# Minibinder variants against a streptococcal conserved domain protein

The target was a conserved domain protein from Streptococcus, possibly a single domain of it. Its site comprised the N-terminal helix, a neighbouring helix, a histidine-bearing loop and the C-terminal tail.

Target sequence: MSQDLLVLAQQFSEEDKAILAAIEQRLVFQVFDSQAALALGALLVEEAVAFGEEPAIRMERLSDGAAIFQYIGNSGGERNIGFAERKMAAVRSTGYSSLYSLALLGDNPQFLDLEATLPVAGAIPIRVDGAMVAILGISGLHHGNDHRLLMVALSKYLGVDLPEYEGLII

Starting 74-residue minibinder: SKKEELAKKIIEAYEENKDTKSADELVELIREVFREVDPDGEIDNVVKTLLSIRIELNENEDTAKEFSYILDTL

The two are predicted to dock like this:
Amino acid sequence: MSQDLLVLAQQFSEEDKAILAAIEQRLVFQVFDSQAALALGALLVEEAVAFGEEPAIRMERLSDGAAIFQYIGNSGGERNIGFAERKMAAVRSTGYSSLYSLALLGDNPQFLDLEATLPVAGAIPIRVDGAMVAILGISGLHHGNDHRLLMVALSKYLGVDLPEYEGLII
Amino acid sequence: SKKEELAKKIIEAYEENKDTKSADELVELIREVFREVDPDGEIDNVVKTLLSIRIELNENEDTAKEFSYILDTL
């Protein structure tokens, strides 16, 4: 797996990286407390129904490491939460979304510990006033839909337009 | 088409073997299908790598749908 991820990390163009970076800049939260986590989680579940998907969803608060939201779709399980946790570990290590972390790995193969993390689409930092205060991770969707679900739900939740990303999604 | 033939054969090979073969063995079976269907290497090796990762991750149980989705992006 690690060598395959390093191969795919080379497939991101400079334009791809610029778009992913621009998305990161727009994912700005005004507040993120337990009620915000519940509201965002409910929106993710609702959008997953519209996608025809059964995701695992997890949100961790960084101050104490608490899981402040978790949902496992009817066809999901602990395995999908495990994948979400590994994607979130990439975010914790880099401060960037798990997909953007993969793109940056292409520039520096030692950027991440690929045994401890999983830099593939599905996890994002939650930032308030420039500080990462929580991490959101999802898993169990079909090819590309972990990213697409996040983009739809976050755009709706934050009330912002996000740049369209047409590059590689893993 | 070549895409359709690949999708059919890859899904068939995976479904017939997923309960008895390791991930490494499944990846090799998929590569054998590519050698048969695309001997001239017209399909980008990135696609093979992506399929290999999806087999290793096994992130969802509907891998036939996922393989079809990946191959349709060619």

All structures and binding outcomes here were computed, and none was checked by experiment. Each variant was built on the baseline, the best design up to that point. Residues belong to the binder unless marked as the target's.

## Helix 3 and the following loop

E56V replaced a glutamate that lay against target M1 and hydrogen-bonded to its backbone, close to the like charge of target D4. The variant's predicted binding underperformed the baseline. It could not be placed reliably, but losing the hydrogen bond, or valine's poor fit to helices, may have outweighed any relief from repulsion.

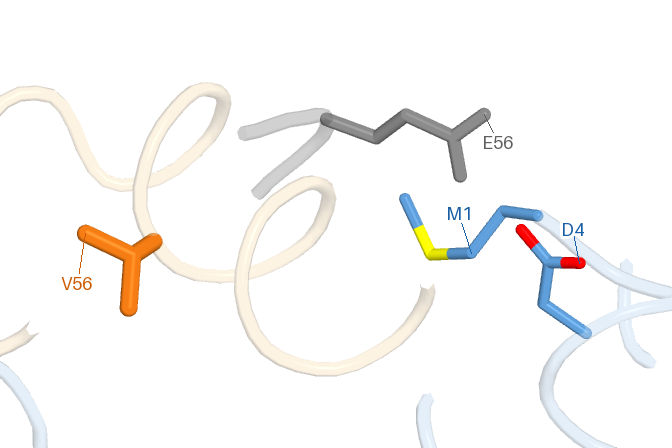
E56V laid onto the baseline pose, with the old side chain gray, the new one orange and target M1 and D4 blue. Dashes in these pictures mark polar contacts in a single prediction; the description keeps to bonds found in a majority of the models.

N45P changed a helix 3 residue that had no stable contact with the target. The predicted result was essentially no change from the baseline. Proline also stayed clear of the target, and the loss of N58's packing against target R79 apparently cost little.

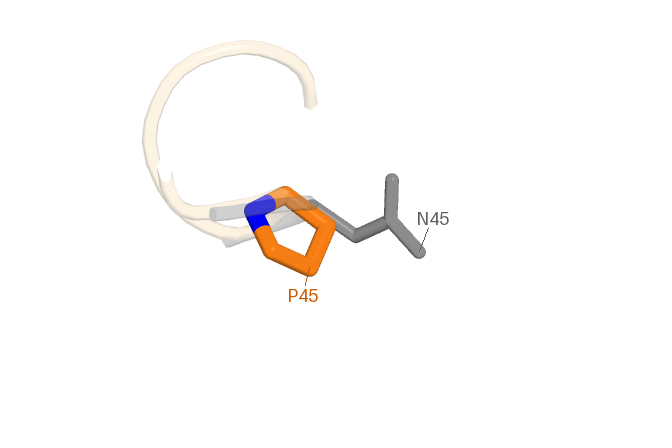
N45P, with no target residue near enough to draw.

E59Q neutralized a loop glutamate that touched target F83, formed a salt bridge with target K87 and hydrogen-bonded to target S139, near the acidic target D146. Introducing it gave no real shift in modelled binding. Glutamine kept none of those contacts, while R54 reached target H143 and the E56 backbone bonded to target R79. These gains and reduced repulsion may have balanced the losses.

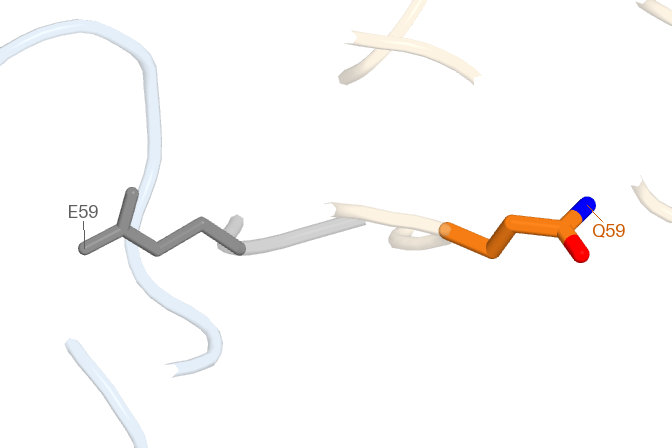
E59Q, with the old binder laid onto the new pose and no target residue in drawing range.

I53R+L57Y+N60E altered three contacts: I53 with target D4, L5 and L8; L57 with target M1, R79, F83 and L118; and N60 with target L141 and H142. The model returned impaired binding and no dependable pose. Putting a charge among the target's leucines was a plausible cause, though no change was tested alone.

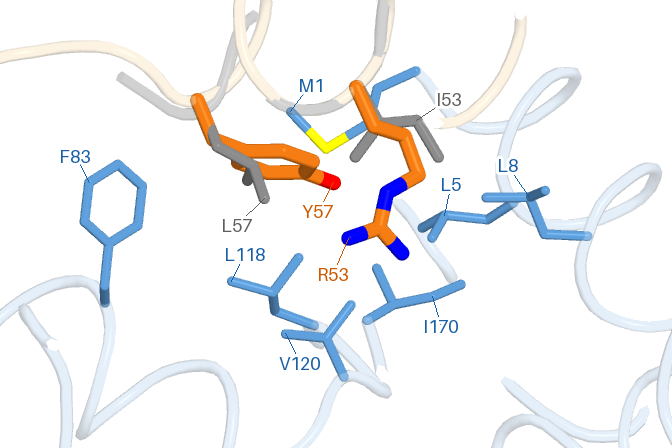
I53R and L57Y laid onto the baseline pose, near target M1, L5, L8, F83 and L118.

R54T removed an arginine that hydrogen-bonded to the backbone of target I170. With this change present, the binder's predicted hold tightened greatly, and the variant became the baseline. Threonine made no lasting contact itself, but I53 gained target M1, E59 packed against target S139 and E61 formed a salt bridge with target R79. Other contacts lapsed, so the size of the gain was not clearly explained.

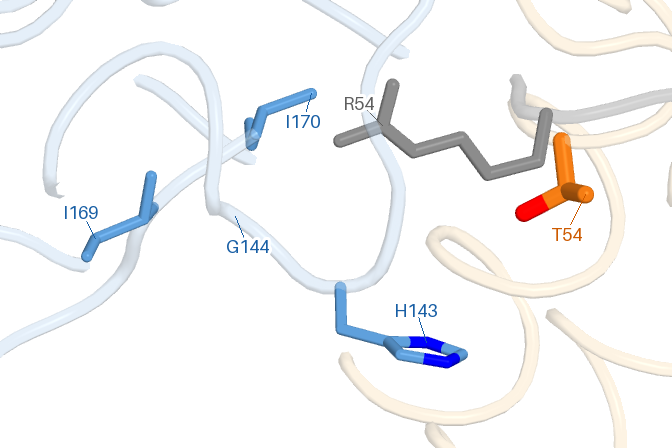
R54T beside target H143, G144, I169 and I170.

N45P+S52K+T54R restored the arginine in place of the noncontacting threonine and changed N45 and S52, which grazed target V7 and D4 respectively. This variant outperformed the baseline in predicted binding and replaced it. In a shifted pose, R54 lay against target H143 and bonded to the backbone of target I169, while E4 in helix 1 engaged target R148, L168 and I169.

Only N45P+S52K now separated the baseline from the start. Since N45P alone had been neutral, K52 may have favored the new pose, by itself or with proline, although it only brushed target D4.

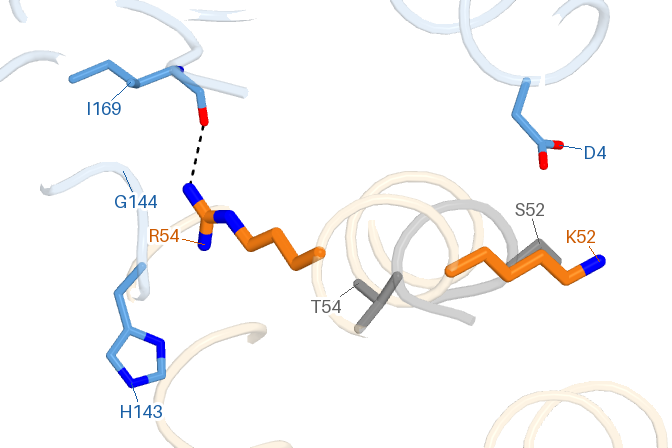
S52K and T54R with target D4, H143, G144 and I169.

## Helices 1 and 3 across the site

E4Q+E56W+N58Q changed E4, with its salt bridge to target R148 and its tail contacts; E56, which met target M1 and R79; and N58, which bonded to the backbone of target G140 and L141. The computed result was a large regression. The pose moved, Q4 disengaged, Q58 only skimmed target R79, and K8 and I11 left target H143. W56 gained target F83, apparently too little to compensate.

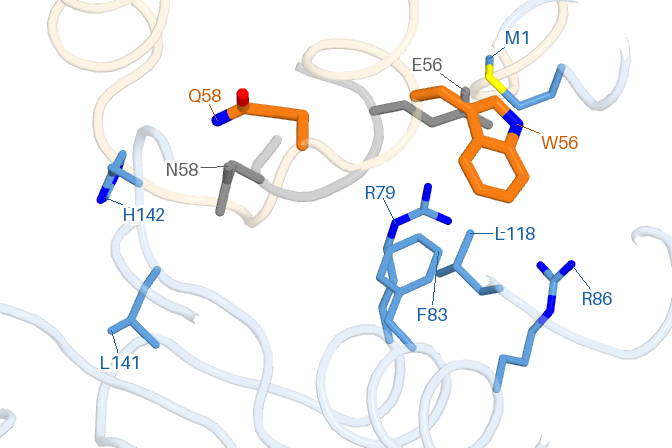
E56W and N58Q among target M1, R79, F83, L141 and H142.

V46S+T49S+R54Y replaced the valine on target Q11, the threonine on target D4, V7 and L8, and the arginine on target H143 and I169. Introducing them left predicted binding about level, and the baseline stood. The new residues kept those partners, S49 added a hydrogen bond to target D4, and Y54 reached target I170. E4's loss of some tail contacts may have cancelled these gains.

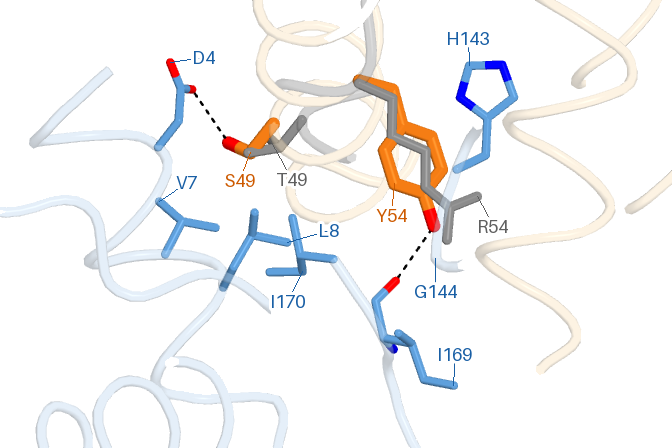
T49S and R54Y with target D4, V7, L8, H143, I169 and I170.

V46L enlarged the residue resting on target Q11. The model gave severely impaired binding. Leucine still touched target Q11, but the binder shifted and E4 lost its links to target R148 and the tail. Extra bulk here probably disturbed the seating of helix 1.

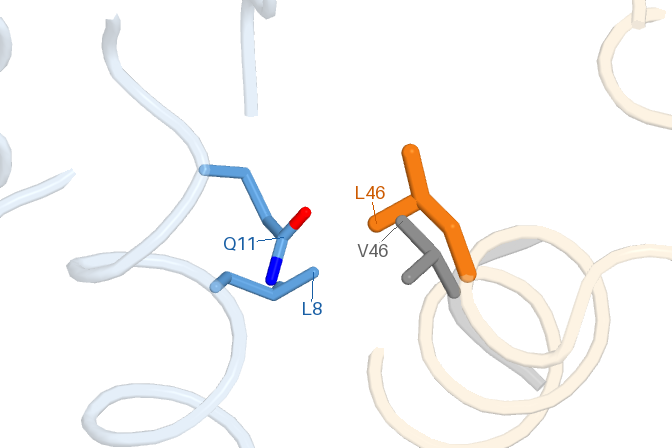
V46L next to target L8 and Q11.

I53Y put an aromatic ring where isoleucine met target M1, D4, L5 and I170. With tyrosine present, the predicted hold loosened. Y53 kept those partners, added target L8 and bonded to the backbone of target M1, while E4 stopped packing against target I169. The contacts did not readily explain the decline, though the ring may have fitted less well.

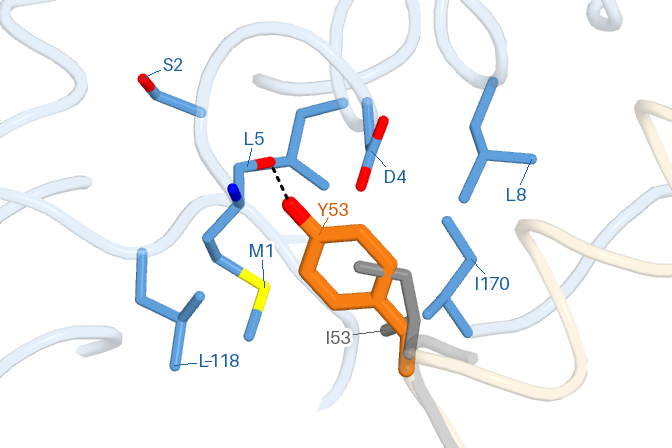
I53Y among target M1, D4, L5, L8 and I170.

I11T placed a smaller, polar residue where isoleucine leaned on target H143. The variant's modelled binding fell far below the baseline. T11 lost the contact, L50 met that histidine in an altered pose, and E4 lost its bonds to the target. I11 therefore seemed to anchor helix 1 through nonpolar packing against the ring.

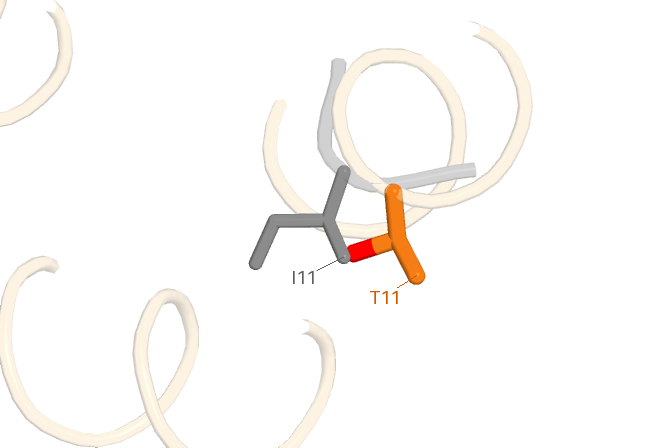
I11T, with the old binder laid onto the new pose and no target residue close enough to show.

K8Y+V46W+T49W placed aromatics at K8, on target H143; V46, on target Q11; and T49, on target D4, V7 and L8. The prediction was a steep regression. No trustworthy pose emerged. Crowding was a likely cause, consistent with V46L, but could not be assigned to one change.

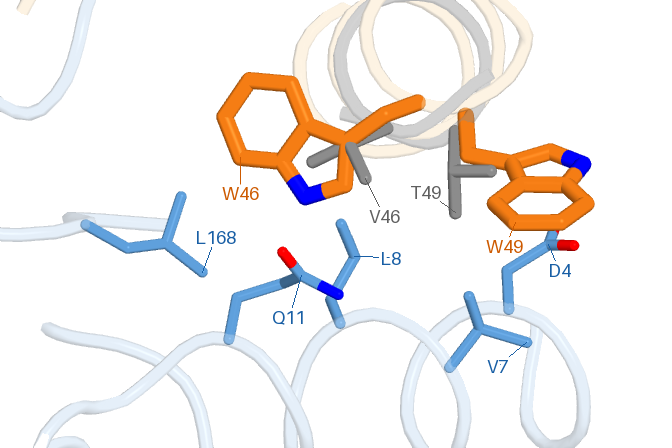
V46W and T49W near target D4, V7, L8, Q11 and L168.

## The target's tail, histidine loop and N-terminus

R54Y, now alone, replaced the arginine touching target H143 and the backbone of target I169. Introducing it brought a decline in predicted binding. Tyrosine again kept both contacts and added target I170, but E4 let go of the tail. The two serines had presumably offset this cost in V46S+T49S+R54Y.

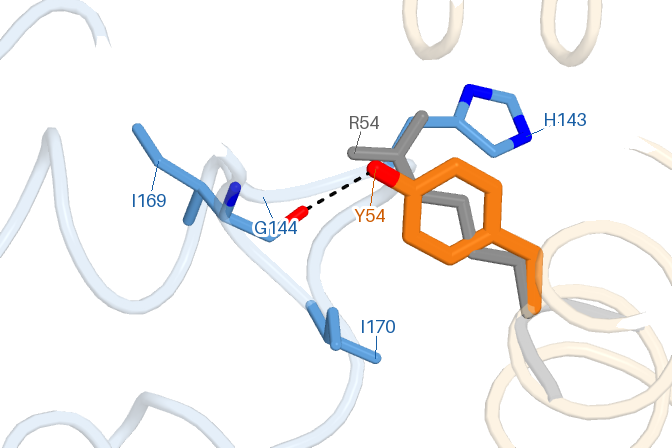
R54Y beside target H143, G144, I169 and I170.

S1Q+E12F+R54E reversed that same arginine's charge and changed S1 and E12, which lightly touched target E166 and H143 respectively. The model indicated impaired binding. Q1 only grazed the tail, F12 made no stable contact, and E54 bonded to the backbone of target H143 instead of target I169. That switch, and N58's lost bond to target L141, may have contributed.

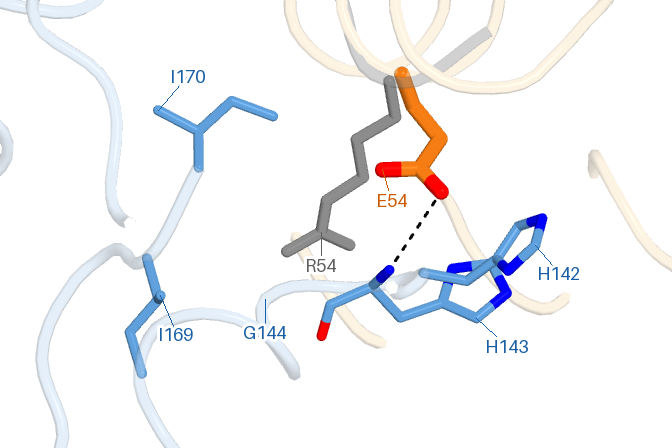
R54E with target H142, H143, G144, I169 and I170.

E12T+E56L+L57I changed E12, at the edge of target H143; E56, on target M1 and R79; and L57, on target F83. With these present, the expected hold weakened. T12 made no steady contact, L56 kept only target M1, and I57 added target M1 and L118. The pose shifted and E4 lost its bonds, suggesting that extra local packing could not repay poorer overall seating.

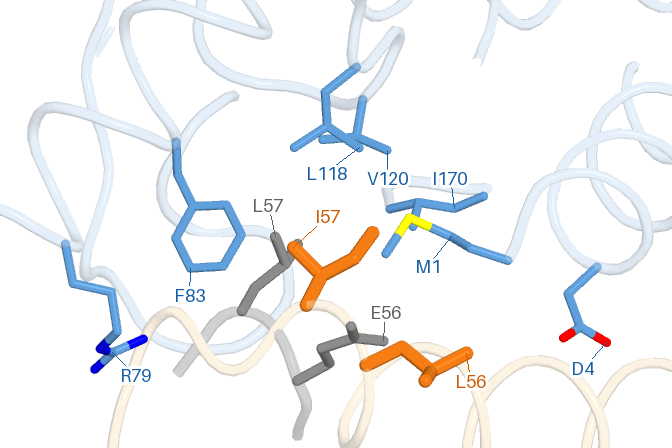
E56L and L57I near target M1, D4, R79, F83 and L118.

E4N shortened and neutralized the glutamate that paired with target R148, packed against target L168 and I169, and bonded to the latter's backbone. The variant's predicted binding surpassed the baseline, and the change was kept. N4 gave up the salt bridge but hydrogen-bonded to the backbone of target G167 and I169. S1 gained a backbone-to-backbone bond with target E166, and L50 regained target L8. A short amide, able to donate and accept hydrogen bonds, probably suited the tail's backbone better.

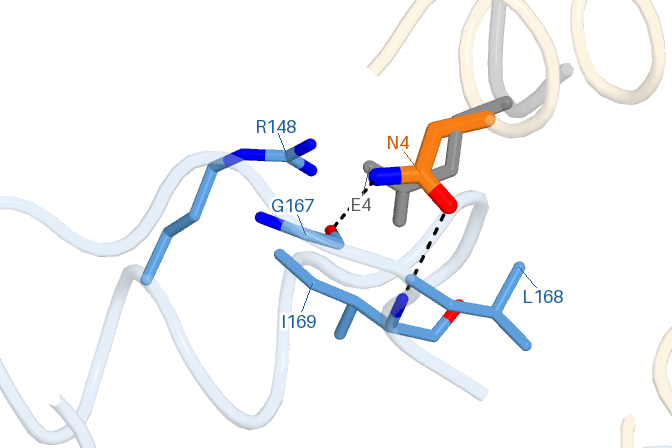
E4N beside target R148, G167, L168 and I169.

## The whole interface

The best design was the start plus E4N+N45P+S52K. It was predicted to bind far better than the start, with a confidently modelled interface.

Final sequence: SKKNELAKKIIEAYEENKDTKSADELVELIREVFREVDPDGEIDPVVKTLLKIRIELNENEDTAKEFSYILDTL

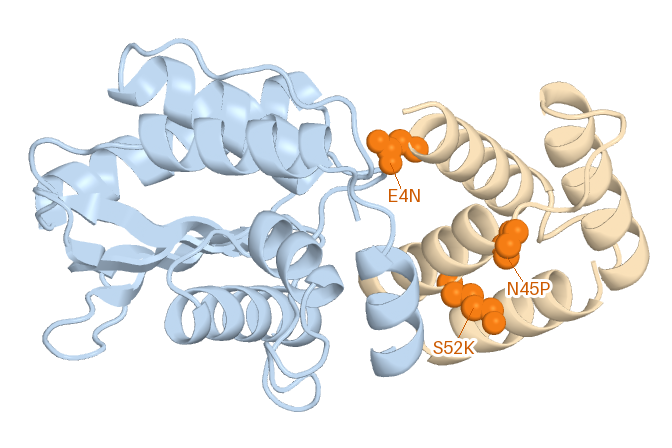
The final complex, with the target pale blue, the binder pale orange and side chains differing from the start as orange spheres.

The predictions favored compact helix 3 side chains along the target's N-terminal helix: small residues at 46 and 49, and aliphatic L50 and I53 between target L8 and I170. Further along, the favored design kept E56 on target M1 and R79, L57 on target F83, and N58 bonded to the histidine loop. In the later pose, arginine at 54 fared better than tyrosine, although threonine had been far better than arginine in the starting design.

On helix 1, the predictions favored hydrophobic I11, alongside K8, against target H143, and a short amide at 4 to pair with the tail's backbone. They disfavored extra bulk at 46 or 53, valine at 56 and threonine at 11. Added local contacts generally did not pay when helix 1 lost its modelled grip on the target's tail.